The target is a Fis family transcriptional regulator from Gammaproteobacteria.

Target sequence: MNKEYIGSTFDSFLEAEGCLEEVEAKAFKRVIALFIEQQLEIKHITKTEFAKKMKTSRAAINRLLDPHNTSVTLNSIVKATSILGKKLKIAFA

Starting nanobody, numbered sequentially along the chain: QVQLVESGGGLVQPGGSLRLSCAASGISISRRSMGWYRQAPGKQRELVARSIDEDLSLYADSVKGRFTISRDNDKSTVYLQMNSLKPEDTAVYYCNIMFSSPDSDYIRSSWGQGTQVTVSS

A model of the two together, with the target as the first chain:
């Protein structure tokens, strides 16, 4: 069900040798950043409004949405999805 | 002003192929997420395929192995190659681009007008 959202294309991309952990983190962040952006756009929530809901700065929201910034905390990701009314489900293949 | 124009739809028999194109103007597609969605009569618009960037793409389970999304940044165009078409693929297909920047408070998207794909014997 929800693991198919990230899909077999995501899995096959991540089978690359040698740097799998770094590649997995970058791909994971790109998908999550896209998802959060889509939810903000659909719900007409601005970055400033979302920062208030997250009790953080707008700069932190920009880092969360930056697909190339993999240093954001898991807590921030979970908080973001929770505020958007979604639950993050993680599965191992 | 961002505009997306879809083309390549049409009538095709089951098992046939079509290639959809989405030409973007007023914006660079480089590093931007673009995708294809579809809507059949009486149903909600659903994701078909999305090119997140130049080297990562996502597909709906129902089209995996049959459809391929690709892009040509020089032509500002995204493609959807549709093979082994089935009657359940019949829908209006829409192209979408997401755009934002660190300086913008809004996240925006743009949609094309849609192109009809009909798979019927």
């Amino acid at each position: 069900m929800n693991k198919e959202y990230i899909g077999s294309t995501f899995d096959s991309f991540l089978e690359a040798e040698g740097c799998l952990e770094e590649v997995e983190a970058k791909a994971f962040k790109r998908v999550i950043a896209l998802f959060i952006e889509q939810q903000l756009e659909i719900k007409h929530i601005t970055k400033t409004e979302f920062a208030k809901k997250m009790k953080t700065s707008r700069a932190a929201i920009n880092r969360l949405l930056d697909p190339h910034n993999t240093s954001v905390t898991l807590n921030s990701i979970v908080k973001a999805t929770s505020i958007l009314g979604k639950k993050l489900k993680i599965a191992f293949a | 002003q961002v505009q997306l124009v879809e083309s390549g739809g049409g009538l095709v028999q089951p098992g046939g192929s079509l290639r959809l194109s989405c030409a973007a103007s007023g914006i660079s597609i480089s590093r931007r997420s673009m995708g294809w969605y579809r809507q059949a009569p009486g149903k909600q618009r659903e994701l078909v395929a999305r090119s997140i960037d130049e080297d990562l793409s996502l597909y709906a389970d129902s089209v995996k192995g049959r459809f391929t999304i690709s892009r040509d940044n020089d032509k500002s165009t995204v493609y959807l190659q549709m093979n082994s078409l089935k009657p359940e693929d019949t829908a209006v297909y829409y192209c979408n681009i997401m755009f934002s920047s660190p300086d913008s408070d809004y996240i925006r998207s743009s949609w094309g007008q849609g192109t009809q794909v009909t798979v019927s014997s």

All structures and binding outcomes here are predicted, not measured.

In silico, L56F, S100N and D105R together should sharply lower affinity for the target. No reliable pose emerges. In the starting nanobody, D105 in CDR3 hydrogen-bonds to target T46, K47 and T48 and forms a salt bridge with target R58, which an arginine would plausibly repel. The starting design remains the template, the best design so far and the basis of the next candidate.

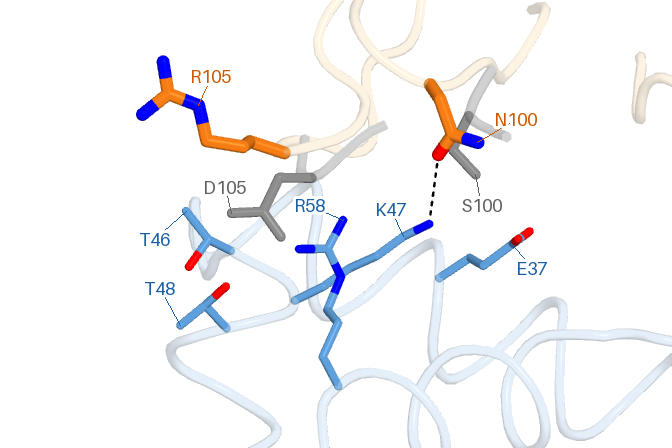
D105R and S100N near target E37, K47 and R58, with old side chains gray, new ones orange and target residues blue. The close-ups each come from a single predicted structure, whose polar contacts are dashed; the text follows the consensus of the predictions, so the two can differ.

The D103K and D105V changes badly hurt predicted binding. Binder D103 only grazes target R58, but the pair removes two negative charges near that arginine and adds a positive one. Without a dependable pose, this mismatch is only a likely explanation.

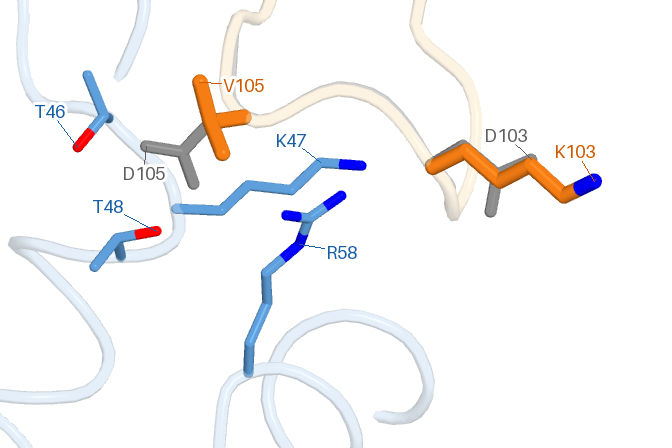
D105V and D103K beside target T46, T48 and R58.

Computed affinity following M98F, I107Y and S109H turns out far lower. The template's M98 and I107 rest against the target helix around E37, while its S109 hydrogen-bonds to target E41. The bulky rings may crowd this helix, though their placement is uncertain.

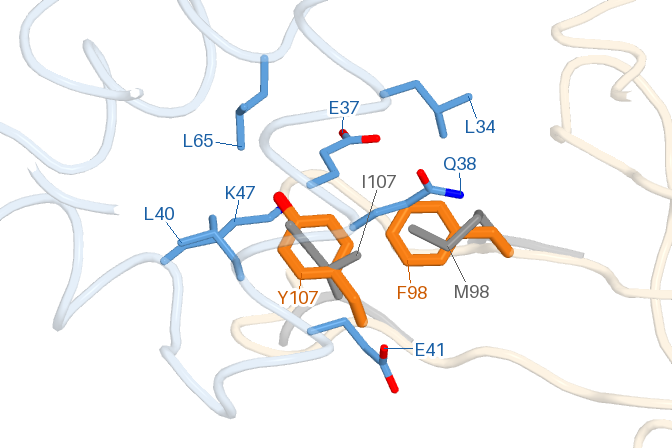
I107Y and M98F against target E37, Q38, L40 and E41.

Owing to S100H and D105S, the modelled complex weakens. In a shifted pose, H100 keeps the hydrogen bond to target E37 and also reaches K47 and L65. S105 still bonds to target K47 and T48 but loses T46 and the R58 salt bridge, which appears to outweigh those gains.

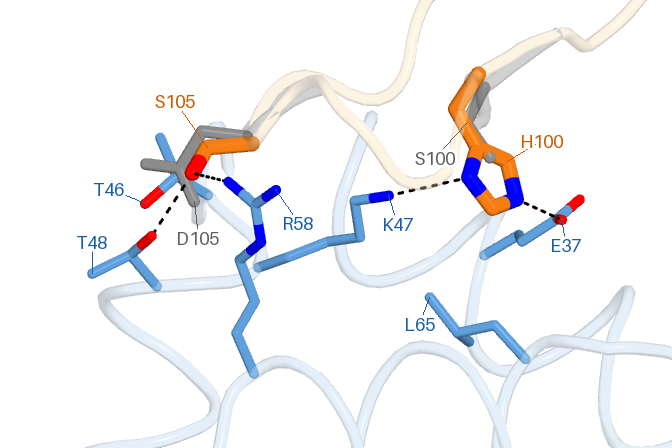
D105S and S100H near target E37, K47 and R58, with the old binder laid onto the new pose.

The L56S, S100R and S109D candidate's predicted affinity sinks far below the template's. Its pose is unresolved. Serine probably cannot replace leucine's packing against target A27 and R30, and D109 would bring a negative charge toward target E41.

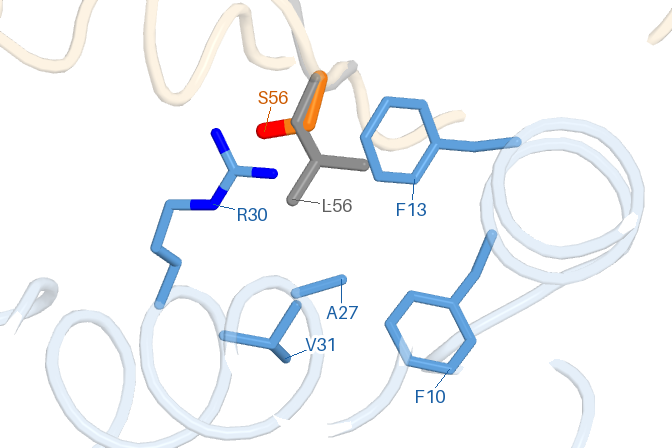
L56S near target A27 and R30, with the candidate laid onto the earlier pose.

In silico, L56F, Y59R and S109H should lower affinity. Binder Y59 has no stable contact to lose, so suspicion falls on disturbed packing at target A27 and R30 or the hydrogen bond to target E41. No trustworthy pose settles the matter.

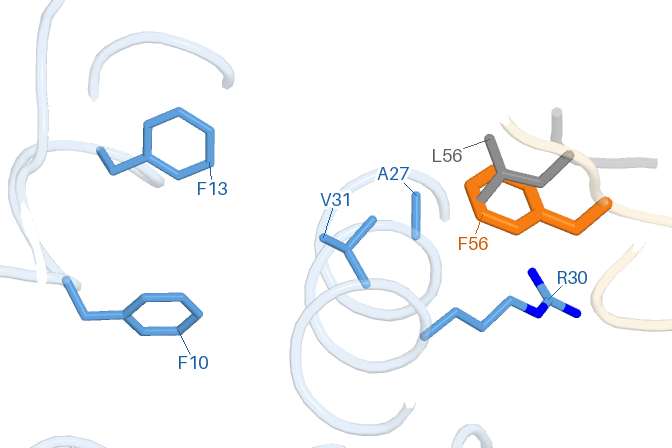
L56F among target F13, A27, R30 and V31.

The S104E and D105Q changes hurt modelled binding. The candidate cannot be placed reliably. Binder S104 meets target K47 and R58 through its backbone, which glutamate could in principle preserve, whereas glutamine at 105 lacks the charge for a salt bridge.

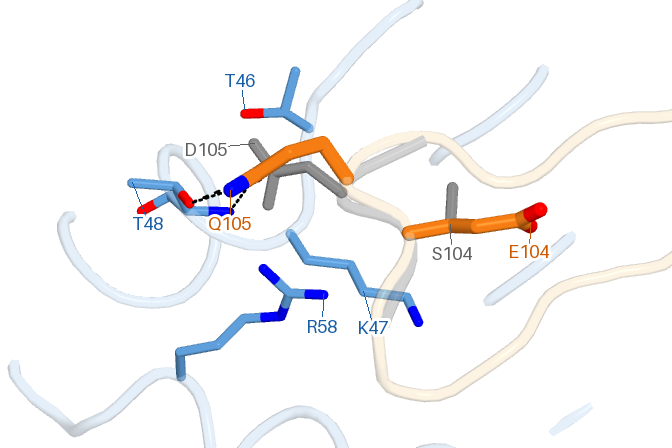
D105Q and S104E beside target K47, T48 and R58.

Predicted affinity following Y59K and S104D turns out higher. The pose shifts, and K59 in CDR2 forms a salt bridge with target E4 and backbone hydrogen bonds with target Y5 and G7. D104 keeps the backbone bonds to target K47 and R58, whose positive charges may suit an acid. Either mutation could be responsible, and both enter the template.

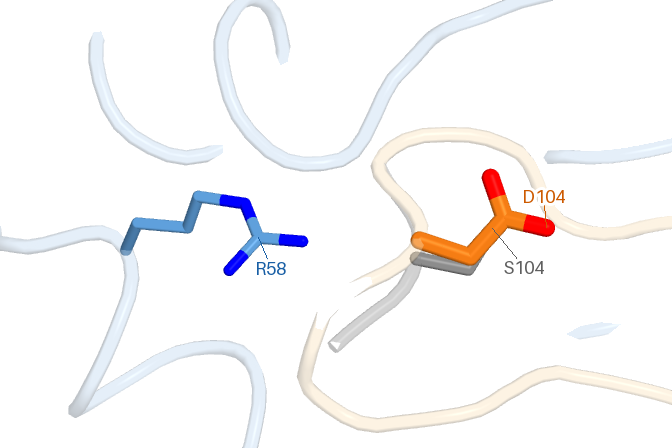
S104D next to target R58.

With K59Y and M98L, the modelled complex stays about as stable as before. Restoring tyrosine gives up the contacts with target E4, Y5 and G7, while L98 extends its packing from target E37 and Q38 to E41. The effects may cancel, or both may be small. The template is unchanged.

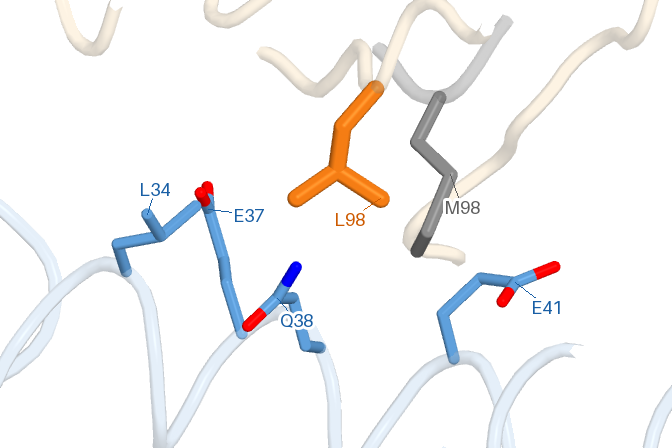
M98L against target E37, Q38 and E41.

The L58I and D105N candidate's computed affinity falls below the template's. Binder position 58 loses its packing on target Y5, and binder I52 leaves target V31. Asparagine resembles aspartate in shape yet loses the bonds to target T46 and R58, again suggesting that charge matters at 105.

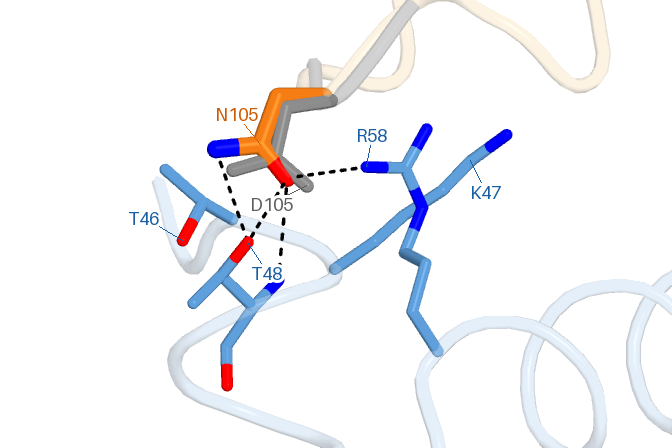
D105N beside target T46, K47, T48 and R58.

In silico, D55V, S101W and P102H should lower affinity. V55 forfeits a salt bridge with target R30 and a backbone bond to target K3. The pose shifts, and binder positions 101 and 102 lose their backbone bonds to target K47, R58 and N62, perhaps because the larger residues reshape CDR3.

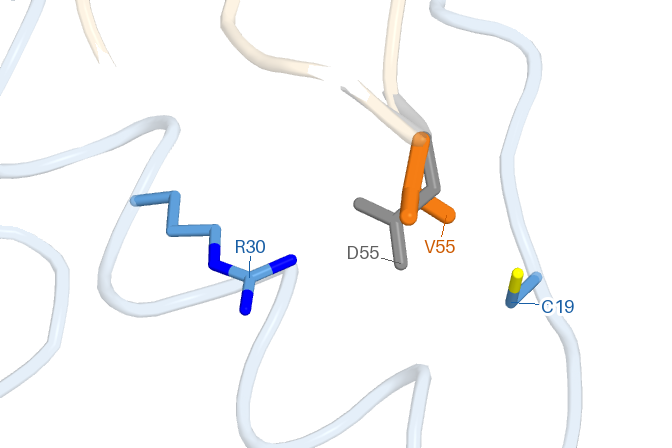
D55V near target C19 and R30, with the old binder laid onto the new pose.

The D55I and S109R changes hurt predicted binding. R109 gains a salt bridge with target E41, but I55 gives up the one with target R30. Binder Y37 and I52 also lose their hold on target Q38 and V31, so the new charge pair apparently cannot cover the losses.

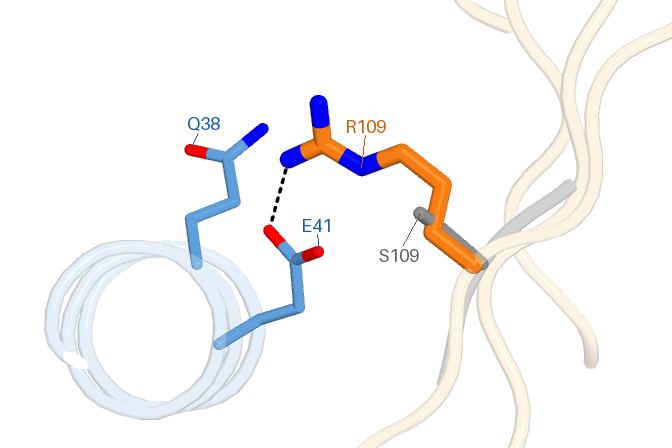
S109R beside target Q38 and E41.

Computed affinity following M98L and I107V turns out higher. L98 again reaches target E41, and the smaller V107 still lies against target E37, L40 and E41. These aliphatic side chains may fit the helix better together, although neither mutation is tested alone. Both join the template.

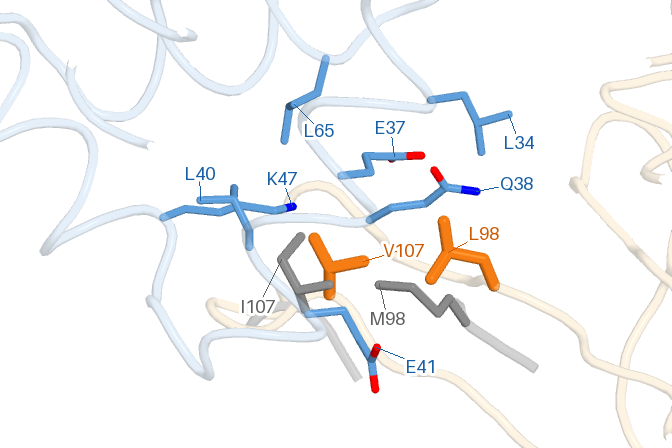
I107V and M98L against target E37, Q38, L40 and E41.

Owing to S33D and R50T, the predicted complex weakens. In a shifted pose, D33 in CDR1 packs against target L34 but sits near target E37, where like charges probably repel. T50 loses a glancing contact with target Q38.

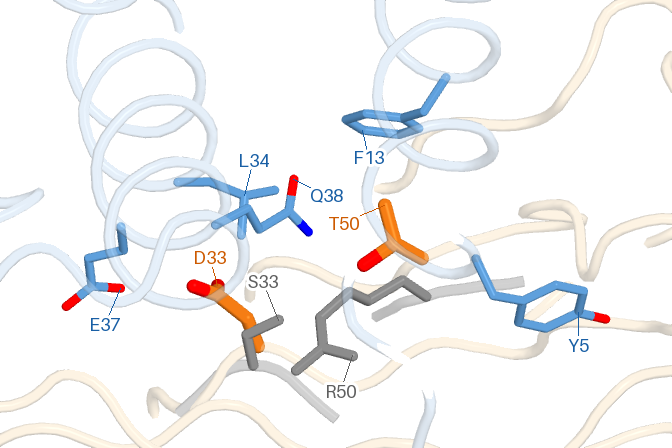
R50T and S33D near target L34, E37 and Q38.

The I52V, S57T and Y106R candidate's predicted affinity rises above the template's. As the pose shifts, V52 trades target V31 for R30 and keeps L34, while binder R31 loses a hydrogen bond to target H68. T57 makes no lasting contact, and R106 rests on target T46 as tyrosine did. The contacts do not clearly explain the gain. All three mutations carry forward.

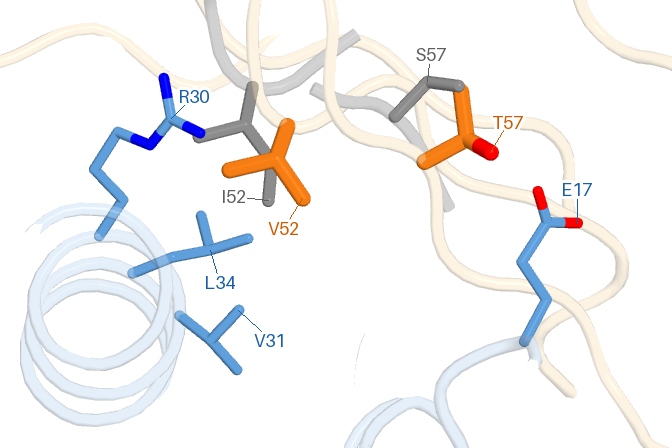
I52V and S57T near target E17, R30, V31 and L34.

In silico, V52E, D55W and S109R should greatly lower affinity. The pose moves, E52 loses the hydrophobic contact with target L34, and W55 touches target R30 without a salt bridge. These losses probably outweigh R109's pairing with target E41.

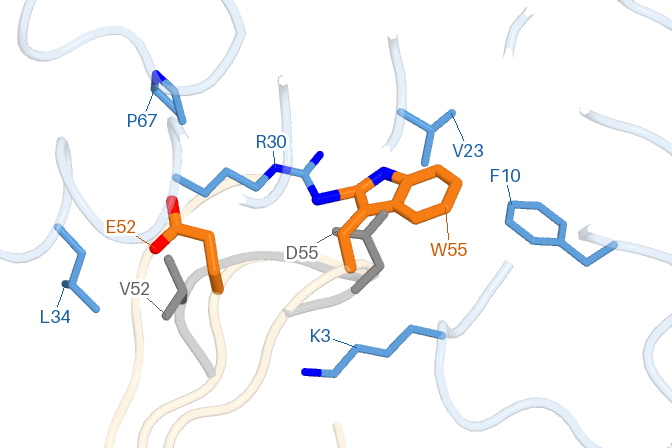
V52E and D55W near target R30 and L34, with the old binder laid onto the new pose.

The T57L and D103T changes hurt computed binding. Neither position has a stable contact in the template, and afterward T103 merely brushes target R58. The pose shifts, but the contacts offer no clear cause.

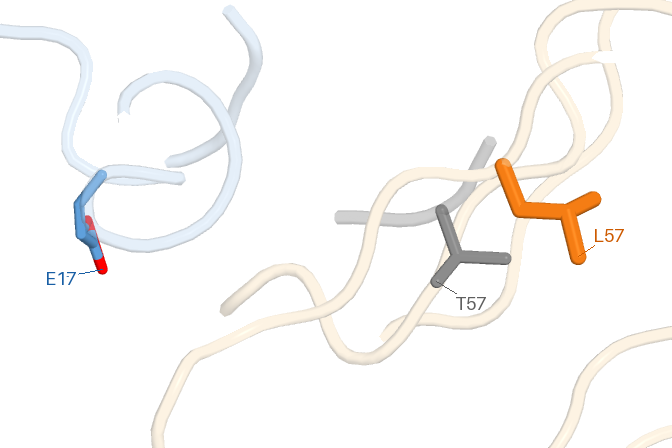
T57L near target E17.

The best design overall carries I52V, S57T, Y59K, M98L, S104D, Y106R and I107V. It is predicted to bind far better than the starting nanobody, with moderate confidence in its modelled interface.

Final sequence: QVQLVESGGGLVQPGGSLRLSCAASGISISRRSMGWYRQAPGKQRELVARSVDEDLTLKADSVKGRFTISRDNDKSTVYLQMNSLKPEDTAVYYCNILFSSPDDDRVRSSWGQGTQVTVSS

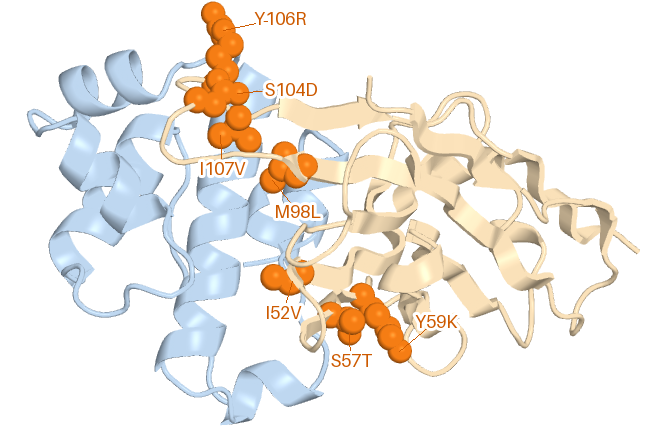
The final complex, with the target pale blue, the binder pale orange and side chains that differ from the start as orange spheres.

For this target, the predictions favor a CDR3 anchored by aspartate at 105, which engages target T46, K47, T48 and R58. Every candidate replacing it fares worse, though always alongside other mutations. The backbones of binder S101, P102 and D104 extend this network across target K47, R58 and N62, and bulky replacements at 101 and 102 appear best avoided.

Along the target helix from E37 to E41, the models favor modest aliphatic side chains at binder 98 and 107, with serines at 100 and 109 and framework Y37 supplying hydrogen bonds. Candidates with rings at these CDR3 positions, or an acid at binder 33 near target E37, fare worse.

In CDR2, the predictions favor aspartates at 53 and 55 to pair with target R30, surrounded by aliphatic residues at 52, 56 and 58. Hydrophobic replacements at 55 and an acid at 52 appear only in weaker candidates. Binder K59 is retained, but its early contacts are absent from the final interface, so its role is uncertain. Overall, the predicted gains come from candidates that keep the salt bridges to target R30 and R58 while adjusting the residues around them.